The target is dermatopontin from Aplysia californica: MLRLAFLAVCIFGLAKAYYQNDWDRPHHFQCPKGQYVTSVHSIHDNGKEDRRWELKCGGEWVTENCVWSTHANSWDSQLYFLCPNNMVVTGMDSYHNNHKEDRLFKFRCCGIGGIGKFPRNCRMTDWVNYWDGPMNFQLSKGKVITGAYSVHDNHKEDRRWRFQVCEI

The starting minibinder is: MEMDEEALRQLIFIAEFGDLDEDKPYSTGLYEFSKKEIRKFKRNLEKFFKEKGIKYKKGEQFEWELQQELIKFLLKQYKKE

Predicted structure:
Amino acid sequence: MLRLAFLAVCIFGLAKAYYQNDWDRPHHFQCPKGQYVTSVHSIHDNGKEDRRWELKCGGEWVTENCVWSTHANSWDSQLYFLCPNNMVVTGMDSYHNNHKEDRLFKFRCCGIGGIGKFPRNCRMTDWVNYWDGPMNFQLSKGKVITGAYSVHDNHKEDRRWRFQVCEI
Amino acid sequence: MEMDEEALRQLIFIAEFGDLDEDKPYSTGLYEFSKKEIRKFKRNLEKFFKEKGIKYKKGEQFEWELQQELIKFLLKQYKKE
């Protein structure tokens, strides 16, 4: 039975974190159908001057009305991204350049279904990581990410992040 | 260039978290704004805060109610032009 086999794999898999990209390699992730991003995890390596990422998903009511952005930032520049039309973040993509020691990011946004359900009372988080430090950002139940702000530091060769978080 | 409500929400987001530089365009990956559009937006933003008697503070998210008033003000400015 497919569900029983899936549960058994999850039990053994809970002992290990699975980053979704290798150092210097592209990252591409989108949530399963109907779900939105509920946590963002990342580690930095000073030797690689890069990050590995793991996004996790949950929740319900994400519609099939989805869009991927183009690159939300230029090399070494600030990143300003906001999902349009009361959409929520359901995916992320990035490409690394060894010369720039930075990534260009894209985001996937999808609508939220259900009568009266829409992002509201939106607040930007504080910085969710220190330079060169890990990110382990977990959303409270019933909250969604709708946007992001990021800055690059050429000396640290890293980015710090803030997320816009809304209630639904 | 048509400035609908969503484009204005994108510009407000940028203005809350960065310095709008009149000498460069901005791209968010969904919207692109020319230098001309940035200059016009900055002028209208300054007009709004002057009329409200409130100082514009960089790097702080606008209160939800103020943001709604700002969107209404901006829509009127851009539709008259």

All structures and binding effects described here come from computation, not from measurement.

Is Q10->W/F13->W something I'd regret ordering, going by predicted binding?

In the binder's first helix, Q10 lies against target L82 and hydrogen-bonds to its backbone, while F13 nestles among target Y80, F81, L82, M124 and Q164. You probably would: predicted binding is far worse, with no reliable placement on the target. Two tryptophans may be too bulky here. The starting design remains the reference, the best so far.

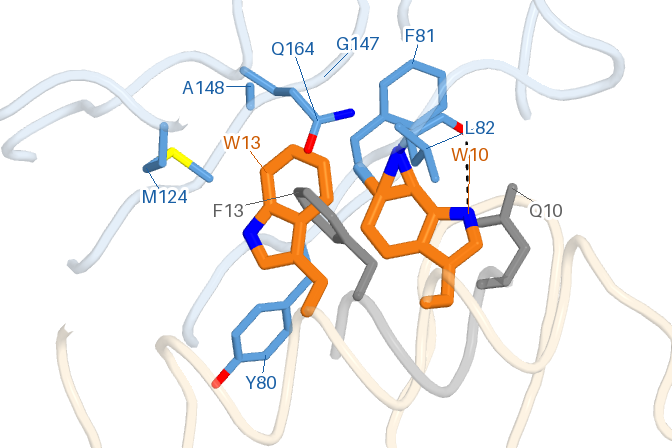
Q10->W/F13->W near target Y80, L82 and M124, with old side chains gray, new ones orange and target residues blue. These views use one predicted model apiece and draw its polar contacts as dashes; the text follows the consensus of the predictions, so the two can differ.

Does predicted binding rise after E6->S/R43->K?

Binder E6, in the first helix, touches target P84 and hydrogen-bonds to the N85 backbone; binder R43, in the second, makes no lasting contact. Yes, it rises, and this variant becomes the reference. S6 keeps the same contacts, K43 stays off the target, and binder W64 now settles against target R120, N121 and C122. A short, neutral side chain may suit position 6, though neither change is tested alone.

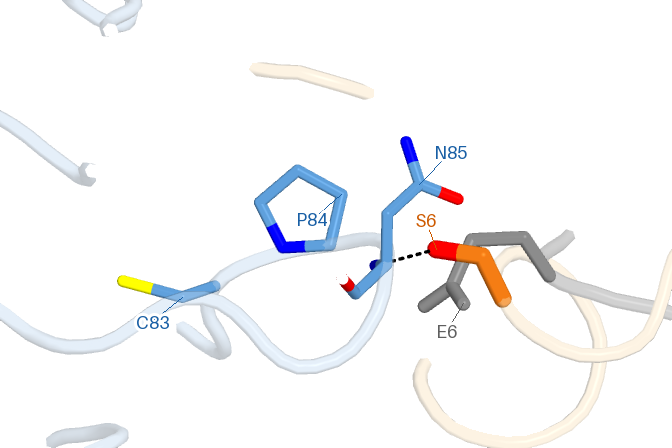
E6->S beside target C83, P84 and N85.

Does F13->T/W64->R reduce predicted binding?

Binder F13 covers the target patch around Y80, L82 and M124, and W64, in the third helix, rests on target R120, N121 and C122. Yes, the computed loss is large, and the reference stands. No dependable pose emerges, plausibly because two large hydrophobic side chains become polar or charged at once.

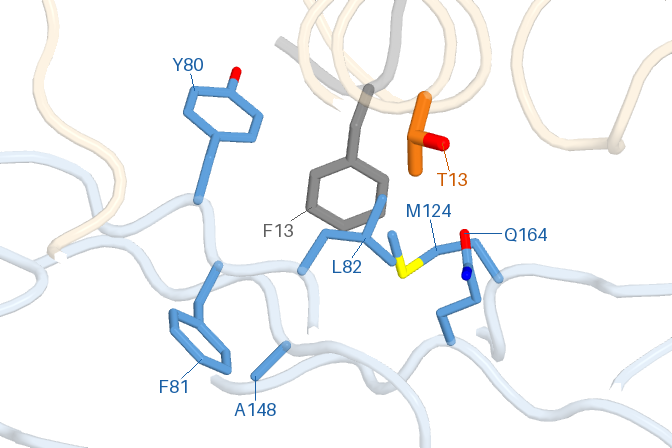
F13->T among target Y80, F81, L82 and M124.

Would I regret ordering F13->L/L30->D?

Binder F13 sits on the target's Y80, L82 and M124 patch, while loop residue L30 meets target S69, F81 and P84. Probably: binding is predicted to be far worse, so neither change is kept. The binder cannot be placed with confidence. Putting a charge against a largely nonpolar surface is a likely cost, but this pair does not reveal the effect of L13 itself.

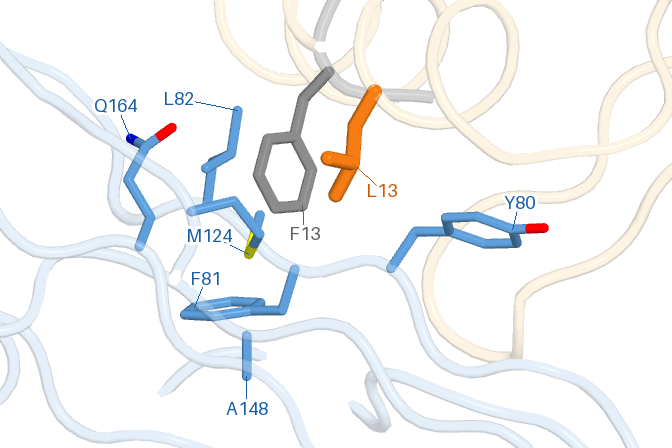
F13->L facing target Y80, L82 and M124.

Is binding expected to rise with F13->K/Q61->S?

Binder F13 occupies the same patch, and loop residue Q61 touches target R123 and M124, hydrogen-bonding to the M124 backbone and Q164. No, predicted binding falls steeply, and the reference stays. K13 reaches target M124 and bonds to Q164 but leaves Y80, F81 and L82, while S61 only grazes target M124. Lysine seems a poor cover for this hydrophobic surface.

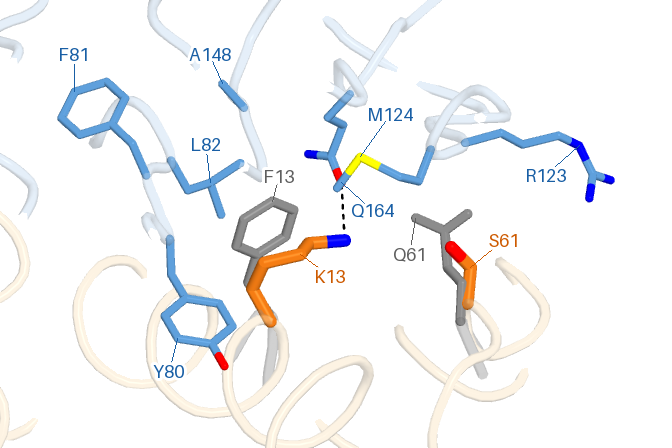
F13->K/Q61->S with target Y80, R123, M124 and Q164.

Does S6->L/I14->Y weaken modelled binding?

In the first helix, binder S6 touches target P84 and bonds to the N85 backbone, and binder I14 leans on target Y80. Yes, the predicted weakening is severe, and the variant is dropped. Without a trustworthy pose, contacts cannot explain it. Both side chains grow, so crowding is one possibility, as is the loss of serine's hydroxyl.

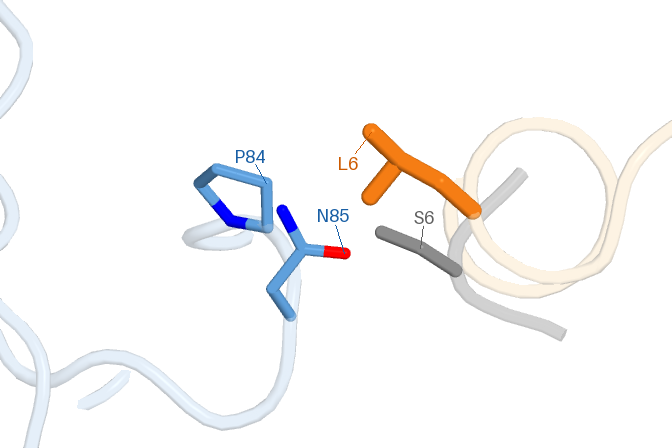
S6->L next to target P84 and N85.

Might I regret an order for G29->T/W64->Q?

The backbone of binder loop residue G29 hydrogen-bonds with target T70, and binder W64 lies along target R120, N121 and C122. Very likely: computed binding is much poorer, and the reference holds. No convincing complex forms. A branched side chain may distort the glycine's loop, and glutamine lacks tryptophan's broad face; either could be responsible.

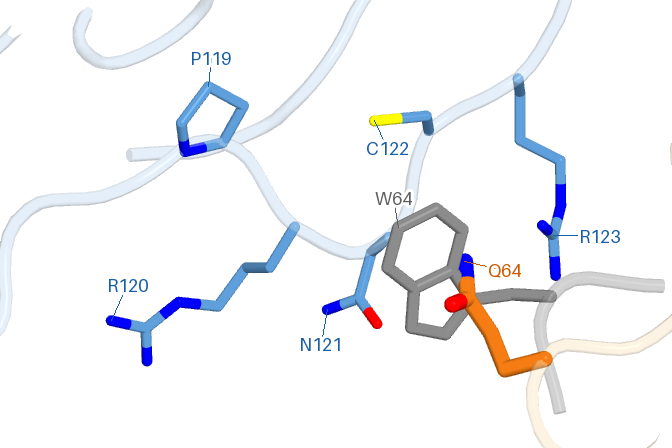
W64->Q beside target R120, N121 and C122.

Does predicted affinity go up after S27->T/W64->V?

Binder S27, in a loop, just brushes target A72, whereas binder W64 spans target R120, N121 and C122. No, it goes down, so the reference is kept. T27 skims target H71 and A72, V64 scarcely reaches target R123, and binder F13 loses target Q164. Valine is probably too small to stand in for the indole ring.

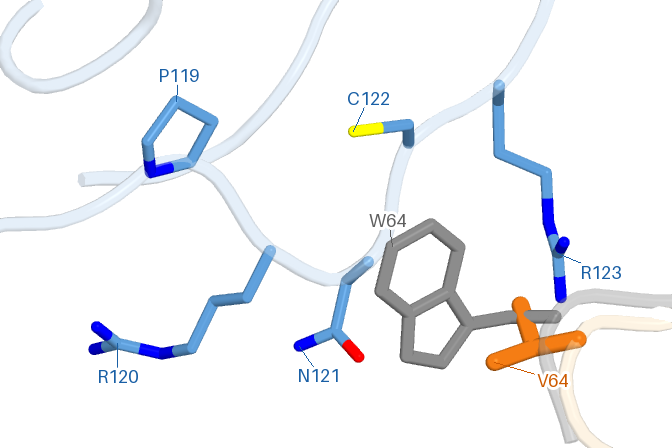
W64->V along the target stretch from P119 to R123.

Is F17->M/L30->M predicted to reduce binding?

Binder F17, in the first helix, contacts target Y80, M124 and Y149, and binder L30 contacts target S69, F81 and P84. No, predicted binding increases, making this the new reference. M17 keeps target M124 and Y149, while M30 retains leucine's partners and adds target V67 and C109. Binder Q10 gains a bond to the target Y80 backbone, although Q10 and F13 shed some packing. Methionine's flexible reach may fill the site at 30 better, but the gain belongs to the pair.

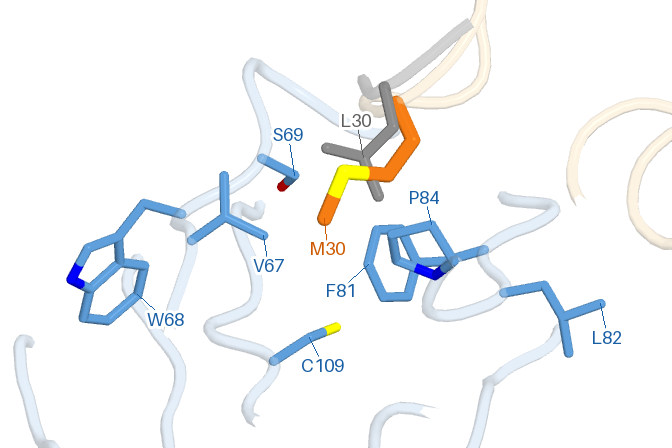
L30->M among target V67, S69, F81, P84 and C109.

Is M17->F/M30->D an order I'd come to regret?

Binder M17 touches target M124 and Y149, and binder M30 reaches target V67, S69, F81, P84 and C109. Probably so: modelled binding is far worse, and both methionines stay. F17 keeps the same partners, but D30 trades its packing for a bond to the target T70 backbone, and binder G29 loses its own bond to that backbone. Since earlier references carry F17, aspartate is the likelier cause.

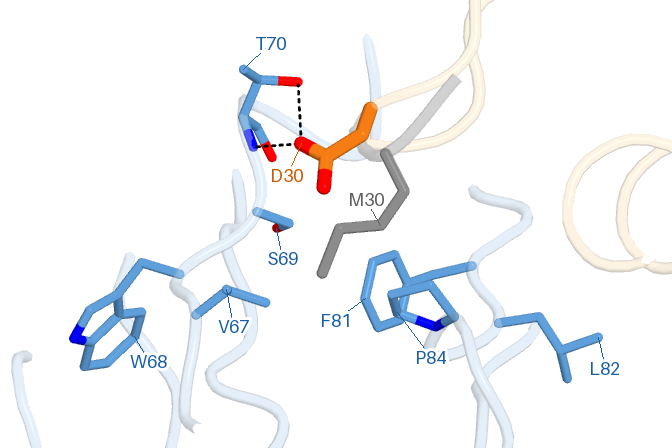
M30->D near target S69, T70, F81 and P84.

Does computed binding improve with F13->L/Q61->V?

Binder F13 now touches target Y80, L82, M124 and A148, while binder Q61 lies against target R123 and bonds to the M124 backbone. No, it stays about level, and the reference is unchanged. L13 keeps target Y80, L82 and M124, suggesting that a ring is not essential here. V61 still meets target R123, but its side chain cannot hydrogen-bond. New contacts elsewhere, including binder M17 with target R162, may offset that loss.

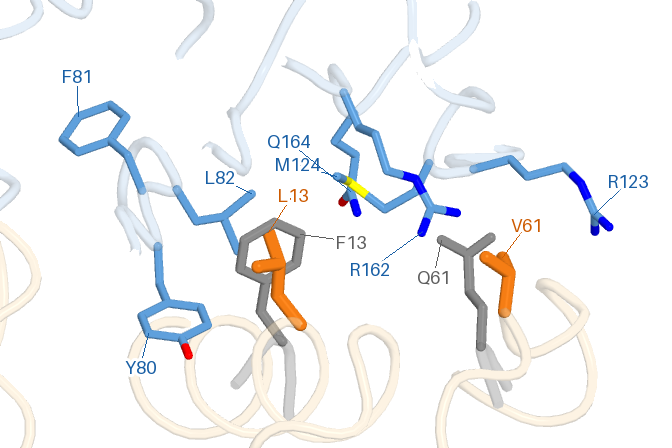
F13->L/Q61->V with target Y80, L82, R123 and M124.

Does S6->N/E63->D lower predicted affinity?

Binder S6 contacts target P84 and the N85 backbone, and loop residue E63 forms a salt bridge with target R123. Yes, it does, and the variant is set aside. N6 adds packing and hydrogen bonding with target N85, but D63 hardly reaches target R123. Aspartate is one carbon shorter than glutamate, and the broken salt bridge may outweigh the additions.

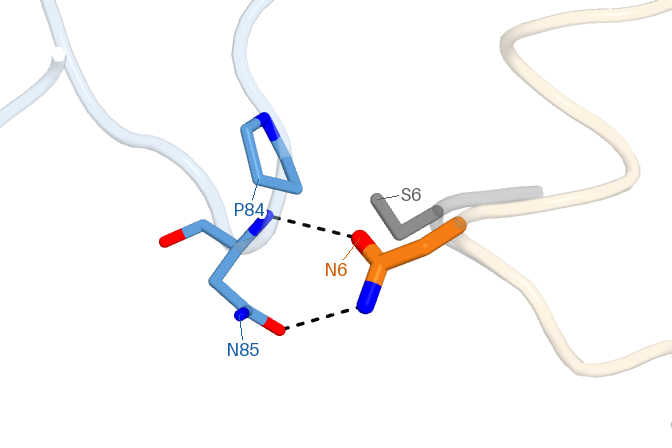
S6->N beside target P84 and N85.

Would ordering R9->I/Q10->S be cause for regret?

In the first helix, binder R9 only grazes target L82, while binder Q10 hydrogen-bonds to the backbone at target Y80 and L82. Probably: expected binding is worse, and the reference stands. I9 and S10 each make only glancing contact with target L82. Serine seems too short to reach the backbone groups that glutamine engages, though the lost charge at 9 could also matter.

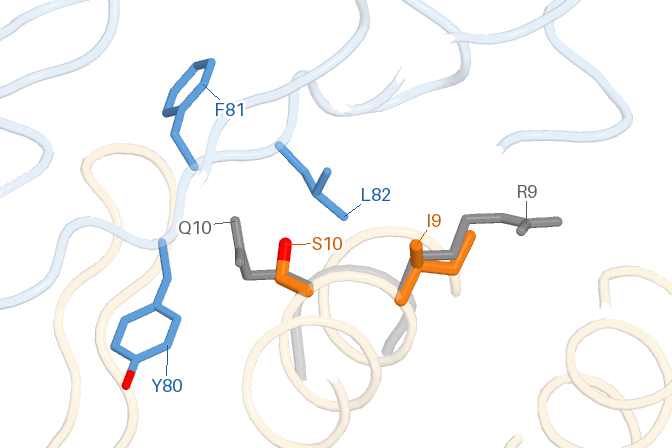
R9->I/Q10->S opposite target Y80, F81 and L82.

Is a rise in binding predicted for F13->L/Q61->S?

Binder F13 rests on target Y80, L82, M124 and A148, and binder Q61 engages target R123 and the M124 backbone. Yes, predicted binding rises, and this variant becomes the reference. L13 covers target Y80, L82 and M124, and S61 preserves glutamine's contacts. Target R162 now touches binder M17 and bonds to the binder G59 backbone. This variant differs from F13->L/Q61->V only at 61, so serine is favored over valine here, probably for its hydrogen bond. Its earlier poor showing alongside K13 thus more likely reflects the lysine, although the reference has since changed.

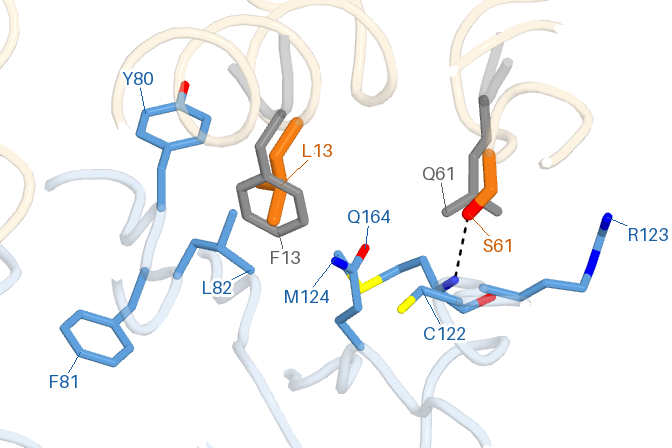
F13->L/Q61->S near target Y80, L82, R123 and M124.

Does R9->Y/M17->E reduce computed binding?

Binder R9 skims target L82, while binder M17 lies against target M124, Y149 and R162. Yes, and by a wide margin, so the reference stays. Y9 remains peripheral. E17 keeps target Y149 and forms a salt bridge with R162 but gives up M124, and binder G59 and S61 lose their hydrogen bonds to the target. A new charge pair apparently cannot repay the lost hydrophobic cover and neighboring bonds.

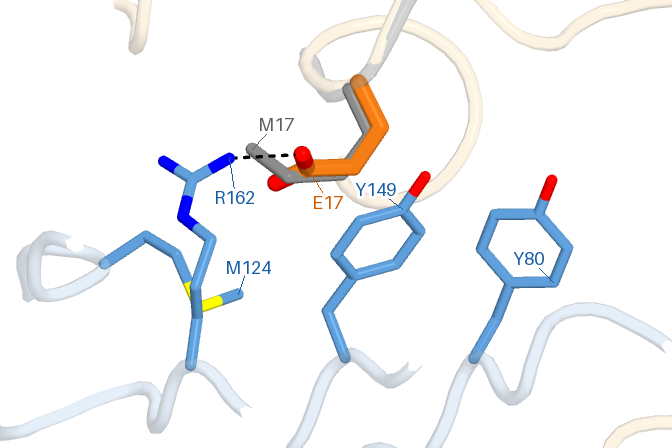
M17->E among target M124, Y149 and R162.

Is Y26->I/G29->H something I'd be sorry to have ordered?

In the binder's loop, Y26 touches target Y80, and G29 pairs backbone to backbone with target T70. Most likely: predicted binding is much worse, and neither change is kept. I26 still meets target Y80. H29 touches target F81 and retains a bond to T70, but the backbone pairing disappears, as do the bonds from binder S6 and Q10. A side chain at 29 may push the loop away and shift the first helix.

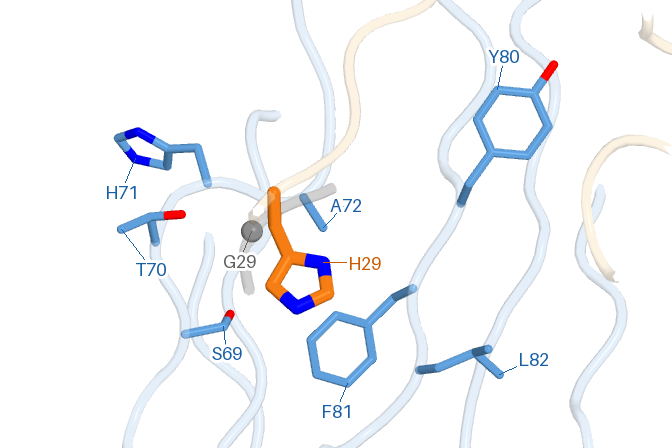
G29->H near target S69, T70 and F81.

Does modelled binding strengthen after I14->V/Y26->N?

Binder I14 and Y26 both press against target Y80. No, it weakens, leaving the reference in place. V14 still touches that ring, but N26 has no lasting contact, and binder L13 slips from target Y80 and L82 toward F81. The smaller side chains probably enclose the target tyrosine less well.

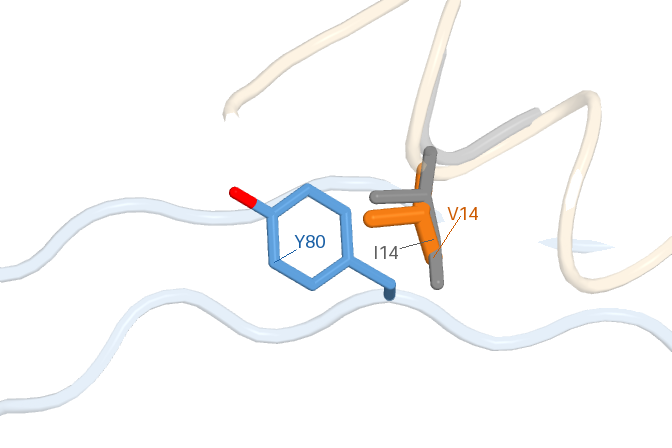
I14->V beside target Y80.

Is S27->G/G59->P expected to reduce binding?

Binder S27 lightly touches target A72, and the backbone of loop residue G59 bonds to target R162. No, predicted binding roughly holds, and the reference is retained. G27 only brushes target A72 and Y80, P59 loses the bond, and binder D19 lets go of target Y80. Added packing by binder S6, Q10 and L13 may compensate.

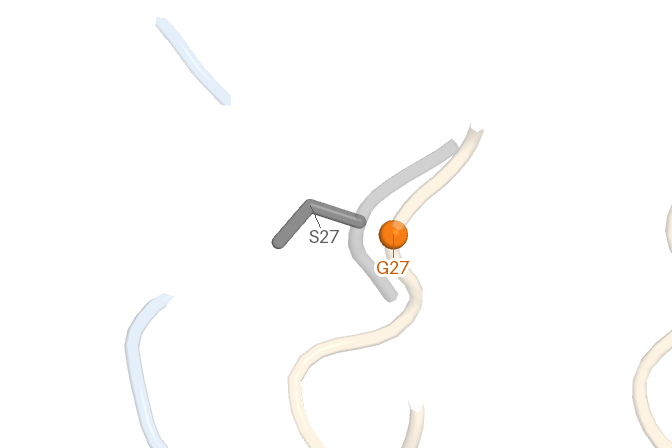
S27->G in the binder, with no target residue near enough to be drawn.

Which design comes out best overall?

It carries E6->S/F13->L/F17->M/L30->M/R43->K/Q61->S, has a confidently modelled interface and is predicted to bind far better than the start.

Its sequence is: MEMDESALRQLILIAEMGDLDEDKPYSTGMYEFSKKEIRKFKKNLEKFFKEKGIKYKKGESFEWELQQELIKFLLKQYKKE

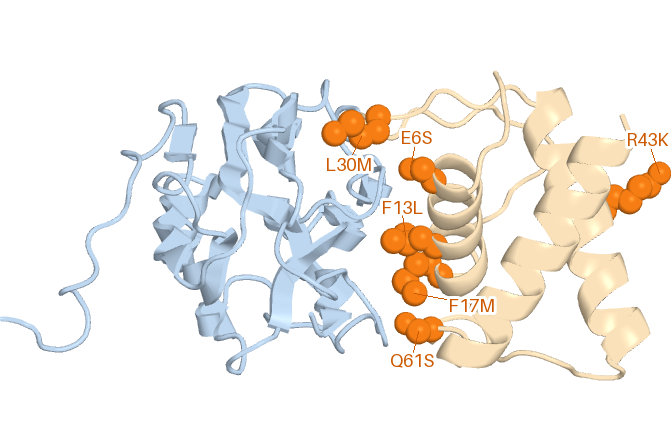
The final complex, with the target pale blue, the binder pale orange and side chains that differ from the start as orange spheres.

What does this target want from a binder?

The predictions favor a hydrophobic center: leucine or phenylalanine at binder position 13 against target Y80, L82 and M124, with binder I14 and Y26 also enclosing target Y80. They favor the methionine pair at 17 and 30, the first against target M124, Y149 and R162, the second against target S69, F81, P84 and C109. Tryptophan at 64 suits the target loop from R120 to C122.

Around that center, the favored designs hydrogen-bond to the target's backbone: binder S6 to N85, Q10 to L82, G29 to T70 and S61 to M124. Glutamate at 63 appears to offer the reach needed for target R123.

Because the changes come in pairs, most single-position lessons are inferences. With that caution, the predictions argue against charge at binder positions 13, 17 or 30, much added bulk on the first helix's binding face, replacing glycine at 29, and shorter side chains at 10, 63 or 64.